Designing a nanobody against a bacterial HMA domain

A histidine lying between two cysteines marks this site on a bacterial HMA domain-containing protein. Around it are two helices and their adjoining loops, rich in acidic side chains.

Target sequence: MAETRVLRVPDMSCGHCEMSVQEALDELDGVERSKADHTTGRVELSYDGSKVTDEKLQEAIEEAGYTLQA

Starting nanobody: DVQLVESGGGLVQPGGSLRLSCAASGFTSSIYTMGWFRQAPGKEREFIGAIFSYYGITYYADSEQGRFTISRDNSKNTLYLQMNSLRPEDTAVYYCAKLRLLRDLTFDESNAKYWGQGTLVTVSS

This is the structural model for those sequences.
Amino acid sequence: MAETRVLRVPDMSCGHCEMSVQEALDELDGVERSKADHTTGRVELSYDGSKVTDEKLQEAIEEAGYTLQA
Amino acid sequence: DVQLVESGGGLVQPGGSLRLSCAASGFTSSIYTMGWFRQAPGKEREFIGAIFSYYGITYYADSEQGRFTISRDNSKNTLYLQMNSLRPEDTAVYYCAKLRLLRDLTFDESNAKYWGQGTLVTVSS
Repeated sequence: MAETRVLRVPDMSCGHCEMSVQEALDELDGVERSKADHTTGRVELSYDGSKVTDEKLQEAIEEAGYTLQA
Repeated sequence: DVQLVESGGGLVQPGGSLRLSCAASGFTSSIYTMGWFRQAPGKEREFIGAIFSYYGITYYADSEQGRFTISRDNSKNTLYLQMNSLRPEDTAVYYCAKLRLLRDLTFDESNAKYWGQGTLVTVSS
């Protein structure tokens, strides 16, 4: 089932940060799409809740060099 | 499955030009980063440059001296490397790769998720 969630990534401050975060999340199995906004630090995520875990989201964001706020 | 297939390699004289192509398939997202690497005989694989998907933003290695241009055809999902003013030291196997766009803009082999098989470019008189 597709789910929608808003993630907080407050350290998106660079010119390519939105694309970097979106690429990292969109590569995860089960993520349909993401949209990042560096001015608010919000990331809208559409995903399959049976495939995407909080741990996978955190790992993807941190591997790209950003912080997923709990 | 992601597949990357390079083509366009061959023998070219010094000072010549060559355009390499990388046909990409199997991507599940329209947001991705692709790049070119090369490996000369007896050397480590070297980053040439990368292109970020939708907006076409390019990044080139510091050692690149403006002779190579990376471009992309979104309608054909194909990555290009235009090489001009070729020199014998450009002789190498050229690889395309699917990369990660990192915050610090580091582009090396460890950031490549998928590789093509490579296409050989020989620059010799």

All structures and binding effects here are computed rather than measured. Numbering runs sequentially along each chain, not by an antibody scheme, and residues belong to the nanobody unless marked as the target's. Each round is compared with the parent sequence, the best design so far, which changes only when a variant improves on it.

1. Would arginine 100 to glycine with leucine 102 to proline, both in CDR3, make binding weaker or stronger? Result: Far weaker, by prediction, with no reliable placement on the target. In the parent, Arg100 forms a salt bridge with target Glu63, while Leu102 touches target Ala64 and hydrogen-bonds through its backbone to target His16. Glycine removes the charge, and proline may distort the loop.

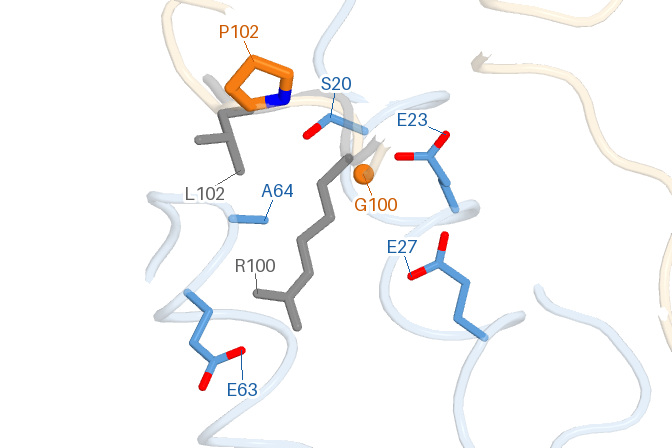
Arginine 100 to glycine and leucine 102 to proline, overlaid on the parent pose, with old side chains gray, new ones orange and target residues, including Glu63 and Ala64, blue. Throughout, dashed lines are the polar contacts of just the one model drawn; the text follows the consensus of the predictions, so the two can differ.

2. Does CDR1 tyrosine 32 to leucine with threonine 33 to serine gain or lose affinity? Result: It loses predicted affinity. Tyr32 only grazes target Glu23, but Thr33 hydrogen-bonds to it through both backbone and side chain. Serine keeps a hydroxyl and the variant's pose is uncertain, so the contacts leave the loss unexplained.

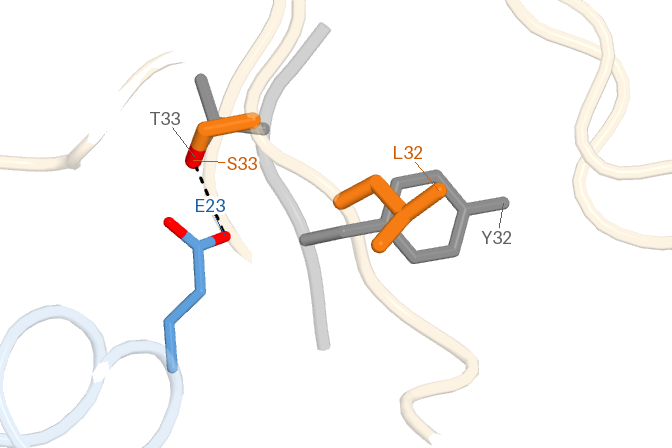
Tyrosine 32 to leucine and threonine 33 to serine, beside target Glu23.

3. What is the expected affinity change for arginine 100 to serine with leucine 102 to proline? Result: A large decrease, with no dependable pose. Serine, like glycine, cannot replace the salt bridge to target Glu63, although the proline shared with round 1 could account for both losses.

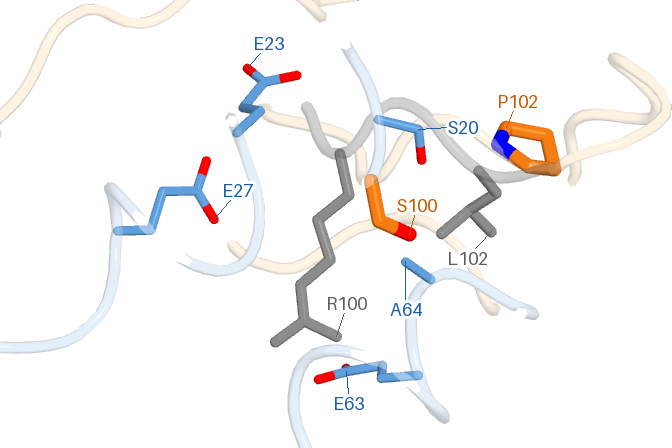
Arginine 100 to serine and leucine 102 to proline, overlaid on the parent pose near target Glu63 and Ala64.

4. Does tyrosine 32 to phenylalanine with arginine 100 to lysine bind more tightly or more loosely? Result: Neither; it is predicted to bind about as well, and the parent stays. Phe32 still grazes target Glu23, and Lys100 keeps the bridge to target Glu63, suggesting that either positive side chain serves.

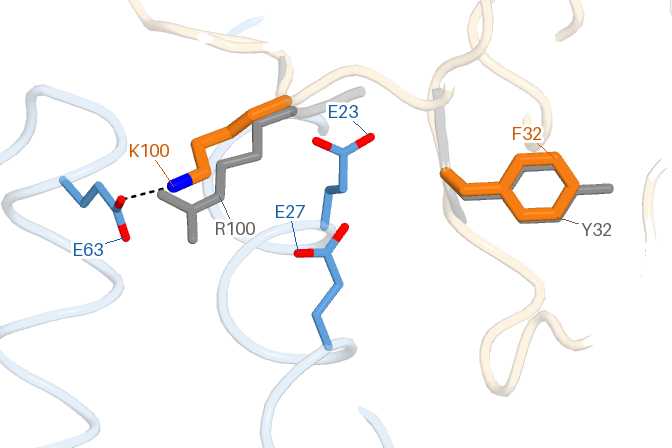
Tyrosine 32 to phenylalanine and arginine 100 to lysine, with target Glu23, Glu27 and Glu63.

5. How do isoleucine 31 to lysine in CDR1 and lysine 98 to glutamate in CDR3 affect recognition? Result: Modelled recognition improves, and both substitutions carry forward. Ile31 lay against target Gln22 and Glu23. Lys31 keeps the first contact, forms a salt bridge with target Asp26 and hydrogen-bonds to the backbone of target Ser34. Glu98 trades a salt bridge to target Glu27 for a like-charge approach, but Arg100 now pairs with that residue, perhaps offsetting the repulsion.

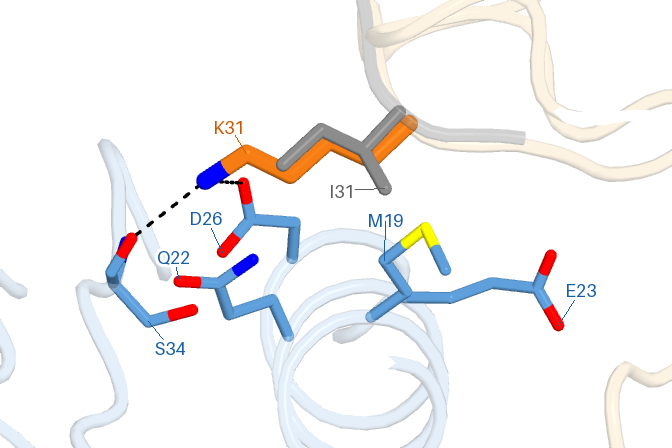
Isoleucine 31 to lysine, with target Gln22, Glu23, Asp26 and Ser34.

6. Would isoleucine 57 to asparagine in CDR2 with leucine 105 to tyrosine in CDR3 weaken or strengthen binding? Result: Predicted binding is far weaker, with no settled pose. Ile57 rests against target Met19, and Leu105 against target His16. Polar asparagine may suit the methionine poorly, and tyrosine may crowd the histidine.

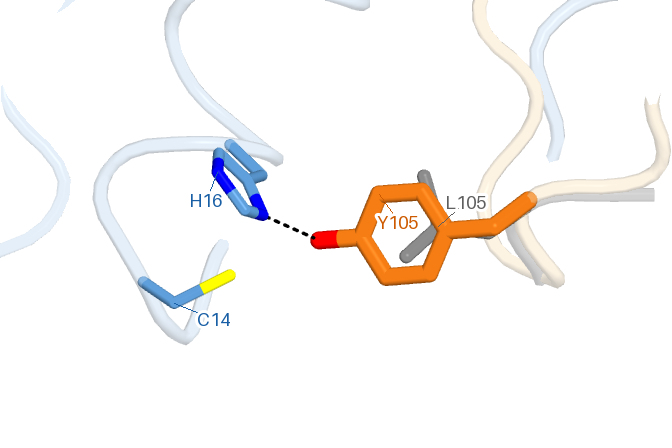
Leucine 105 to tyrosine, near target Cys14 and His16.

7. Does lysine 31 to histidine with leucine 102 to alanine gain or lose affinity? Result: It loses much of its computed affinity and cannot be placed reliably. Histidine, shorter and mostly neutral, probably gives up the bridge to target Asp26, while alanine offers target Ala64 less surface than leucine does.

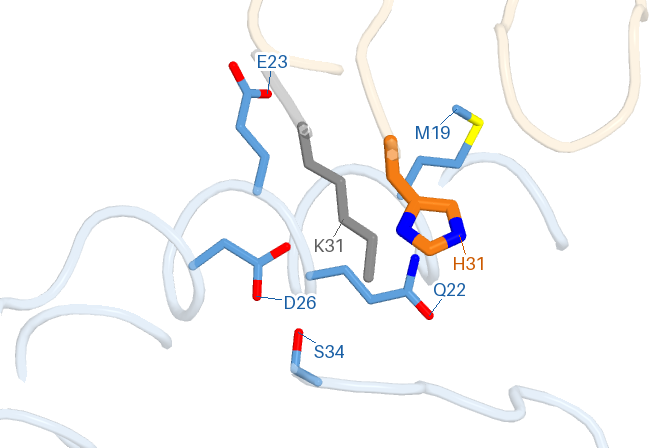
Lysine 31 to histidine, near target Gln22, Asp26 and Ser34.

8. What affinity change is expected for serine 29 to tyrosine in CDR1 with leucine 101 to methionine in CDR3? Result: A large decrease, leaving the pose unresolved. Ser29 touches target Asp26. Leu101 nestles against target Met19 and Ser20, its backbone bonding to target Ser20 and Glu23. Either tyrosine's bulk or the loss of leucine's branched shape could spoil the fit.

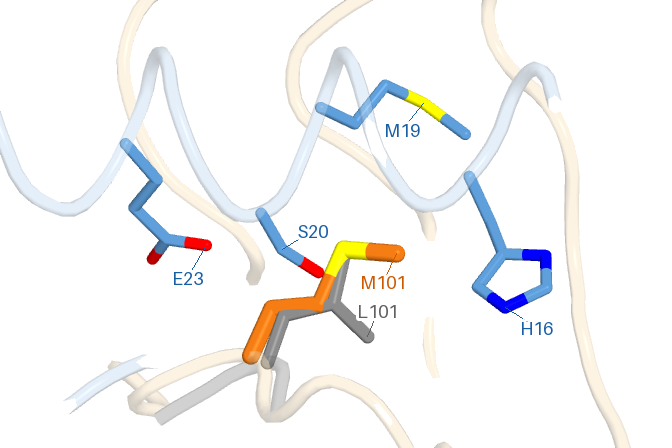
Leucine 101 to methionine, with target His16, Met19, Ser20 and Glu23.

9. Does phenylalanine 52 to leucine in CDR2 with serine 110 to lysine in CDR3 bind more tightly or more loosely? Result: Far more tightly, by prediction, and this becomes the parent sequence. Phe52 touched target Met19 and Glu23; the smaller Leu52 keeps only the methionine. Tyr32 now lies against target Asp26 and Glu27 and bonds to the aspartate's backbone, while Lys31 loses its salt bridge, suggesting that CDR1 resettles. Position 110 makes no lasting contact before or after, though a positive charge may suit the acidic target.

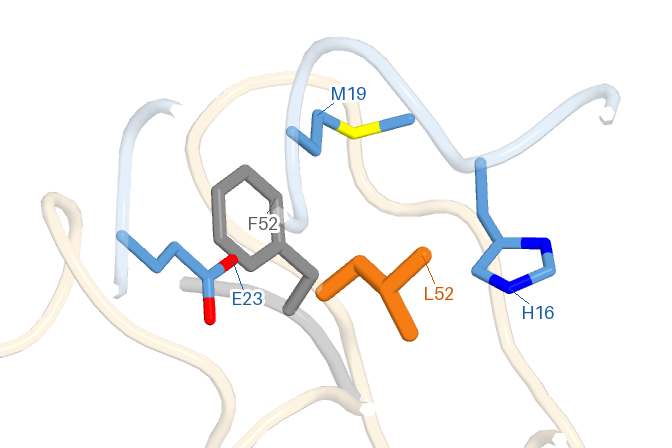
Phenylalanine 52 to leucine, with target His16, Met19 and Glu23.

10. What do serine 53 to tyrosine in CDR2 and leucine 101 to glutamine do to recognition? Result: Predicted recognition suffers badly, and no clear pose emerges. Ser53 hydrogen-bonds to target Glu23 through backbone and hydroxyl, where a ring may not fit. Glutamine puts a polar amide where Leu101 covers target His16, Met19, Ser20 and Glu23.

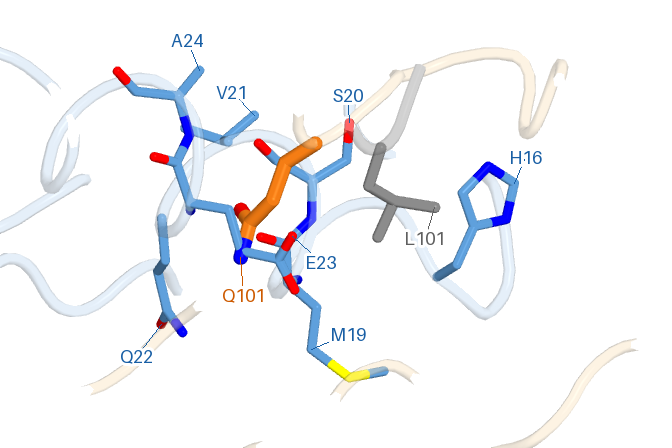
Leucine 101 to glutamine, overlaid on the parent pose by target His16, Met19, Ser20 and Glu23.

11. Would leucine 101 to serine with lysine 113 to histidine, both in CDR3, make binding weaker or stronger? Result: Far weaker in the model, with uncertain placement. Serine probably leaves leucine's space on the target helix unfilled, and histidine is unlikely to keep Lys113's salt bridge to target Glu27.

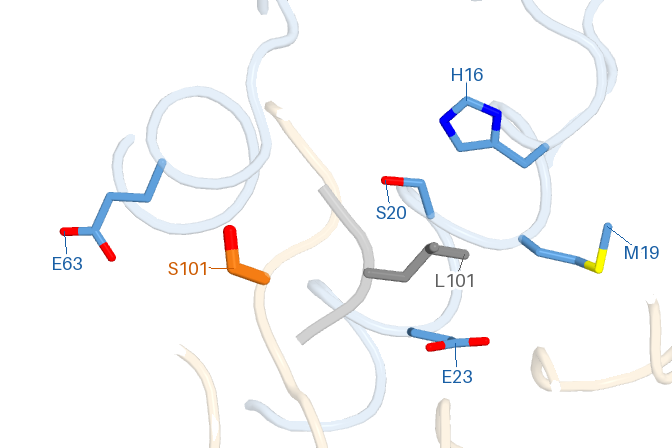
Leucine 101 to serine, overlaid on the parent pose near target His16, Met19 and Ser20.

12. Does tyrosine 32 to histidine with leucine 101 to alanine gain or lose affinity? Result: It loses predicted affinity heavily and has no trustworthy pose. Alanine is nonpolar but probably too short to span target His16 to Glu23, and histidine may not reproduce Tyr32's fit against target Asp26 and Glu27.

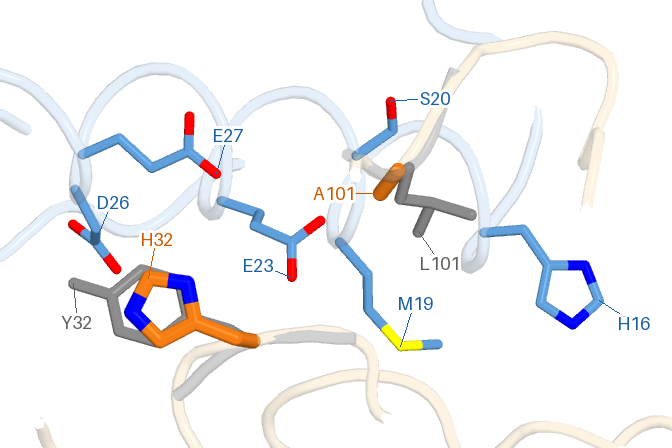
Tyrosine 32 to histidine and leucine 101 to alanine, with target His16, Met19, Asp26 and Glu27.

13. What is the expected affinity change for leucine 102 to methionine with lysine 113 to histidine? Result: An increase, and both substitutions join the parent sequence. Met102 keeps the backbone bond to target His16 and the contact with target Ala64, and its longer chain also reaches target Glu63. Arg100 now lies against target Glu63 and Ala64 too. His113 holds target Glu27 by a hydrogen bond instead of a salt bridge. Its acceptance here points to Ser101 as the likelier problem in round 11.

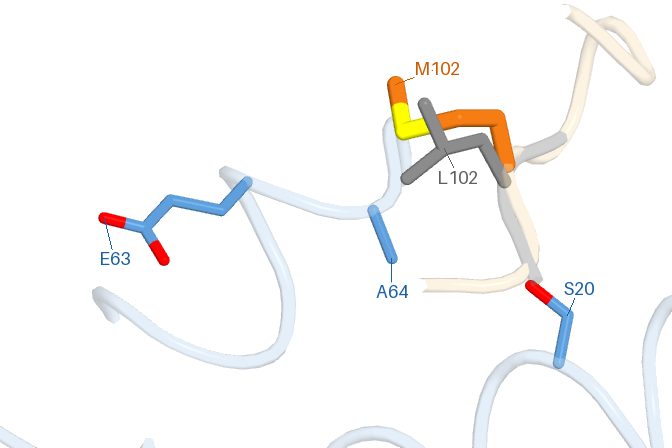
Leucine 102 to methionine, with target Ser20, Glu63 and Ala64.

14. Does tyrosine 59 to leucine in CDR2 with arginine 100 to glutamine bind more tightly or more loosely? Result: Far more loosely, as modelled, with no firm pose. Tyr59 merely brushes target His16, so suspicion falls on neutral glutamine, which cannot form Arg100's salt bridge to target Glu63. That fits the earlier glycine, serine and lysine variants.

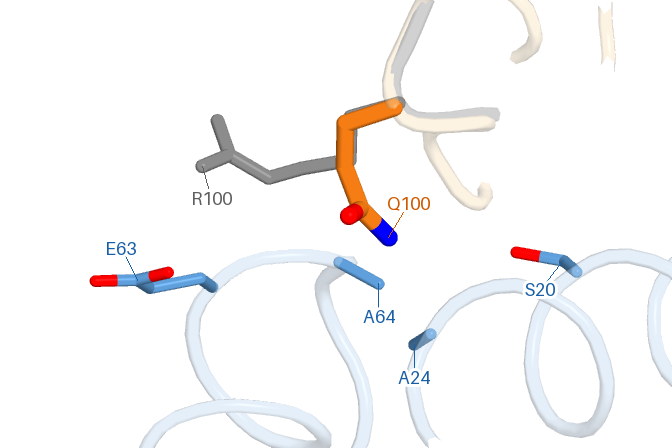
Arginine 100 to glutamine, overlaid on the parent pose by target Glu63 and Ala64.

15. How do leucine 101 to phenylalanine and arginine 103 to tyrosine in CDR3 affect recognition? Result: Computed recognition suffers severely, and placement is unreliable. Arg103 forms a salt bridge with target Asp11, hydrogen-bonds to target Ser13 and lies along target Gly65 and Tyr66. Tyrosine lacks its charge, and phenylalanine may be too broad for Leu101's place on the helix.

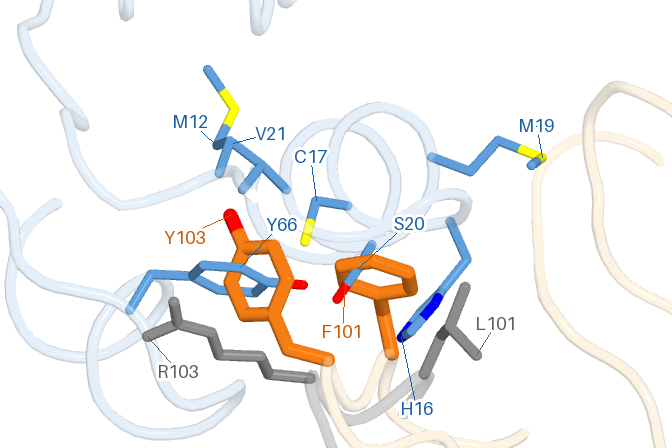
Leucine 101 to phenylalanine and arginine 103 to tyrosine, overlaid on the parent pose near target His16, Met19 and Tyr66.

16. Would lysine 31 to arginine with threonine 33 to histidine weaken or strengthen binding? Result: Binding is predicted to be far weaker, without a clear pose. Arginine preserves the charge beside target Asp26, so the likelier cause is a histidine ring disrupting Thr33's hydrogen bonds to target Glu23.

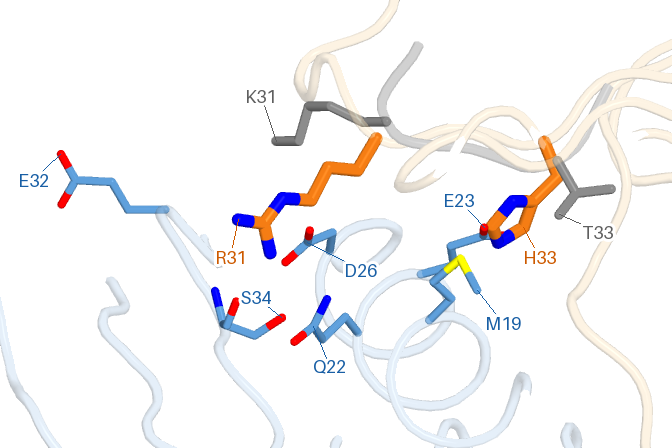
Lysine 31 to arginine and threonine 33 to histidine, overlaid on the parent pose near target Glu23 and Asp26.

17. Does leucine 52 to arginine with leucine 101 to tyrosine gain or lose affinity? Result: It loses a great deal of modelled affinity, and its pose is undetermined. Both leucines touch target Met19, whose nonpolar side chain may accommodate neither a nearby charge nor a bulky ring.

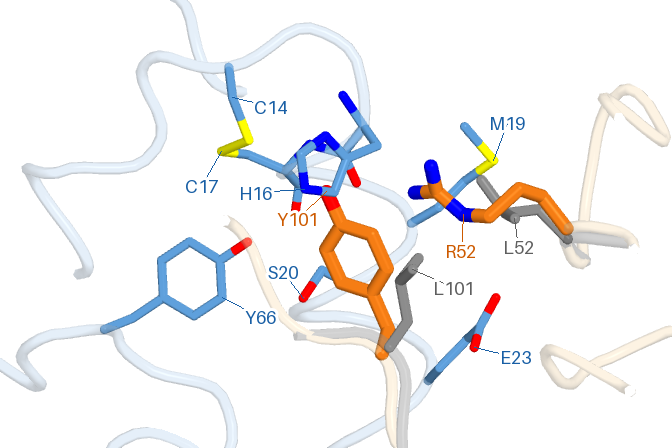
Leucine 52 to arginine and leucine 101 to tyrosine, overlaid on the parent pose by target His16, Met19 and Glu23.

18. What affinity change is expected for leucine 101 to aspartate with arginine 103 to tyrosine? Result: A large decrease, with no convincing placement. Aspartate replaces nonpolar packing with a negative charge near target Glu23, and tyrosine cannot keep the salt bridge to target Asp11. Either could be responsible.

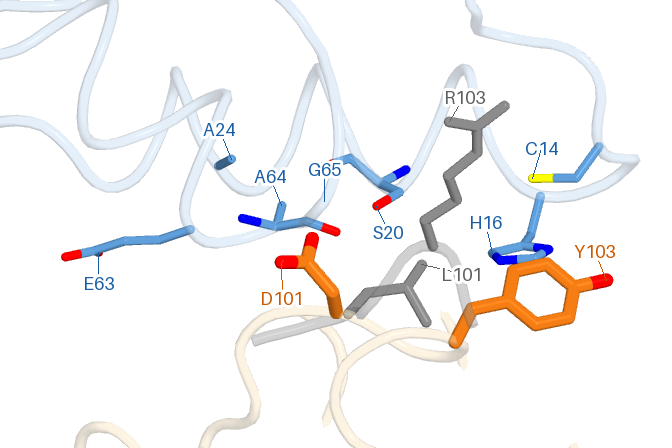
Leucine 101 to aspartate and arginine 103 to tyrosine, overlaid on the parent pose near target His16, Ser20 and Gly65.

The best design comes from round 13 and carries Lys31, Leu52, Glu98, Met102, Lys110 and His113. It is predicted to bind far better than the starting nanobody, through a confidently modelled interface.

Final sequence: DVQLVESGGGLVQPGGSLRLSCAASGFTSSKYTMGWFRQAPGKEREFIGAILSYYGITYYADSEQGRFTISRDNSKNTLYLQMNSLRPEDTAVYYCAELRLMRDLTFDEKNAHYWGQGTLVTVSS

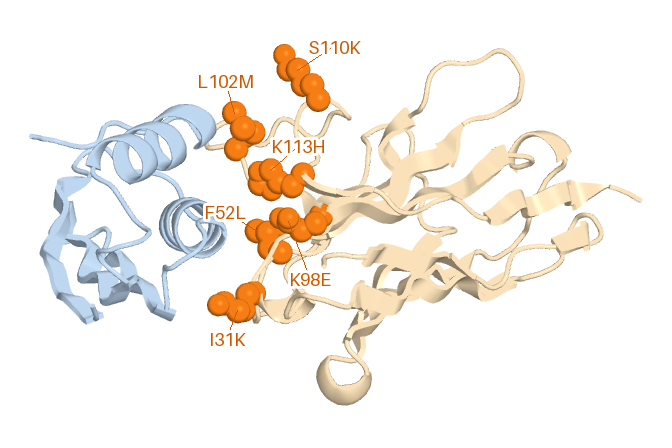
The final complex, with the target pale blue, the nanobody pale orange and side chains that differ from the start as orange spheres.

The predictions favor an interface built around CDR3: a positive side chain at 100 for target Glu63, leucine at 101 against the helix bearing target His16 and Met19, a long nonpolar residue at 102 by target Ala64, and arginine at 103 for target Asp11. Around this core, they favor aliphatic residues at 52 and 57 for target Met19 and at 105 for target His16. The small hydroxyl residues Thr33 and Ser53 hold target Glu23, while Lys31, Tyr32 and His113 meet target Asp26 and Glu27.

They disfavor replacing Leu101, removing the charge at 100 or 103, placing proline or alanine at 102, and adding rings at 33 or 53. Every substitution is tested as part of a pair, so these preferences for single positions remain inferences.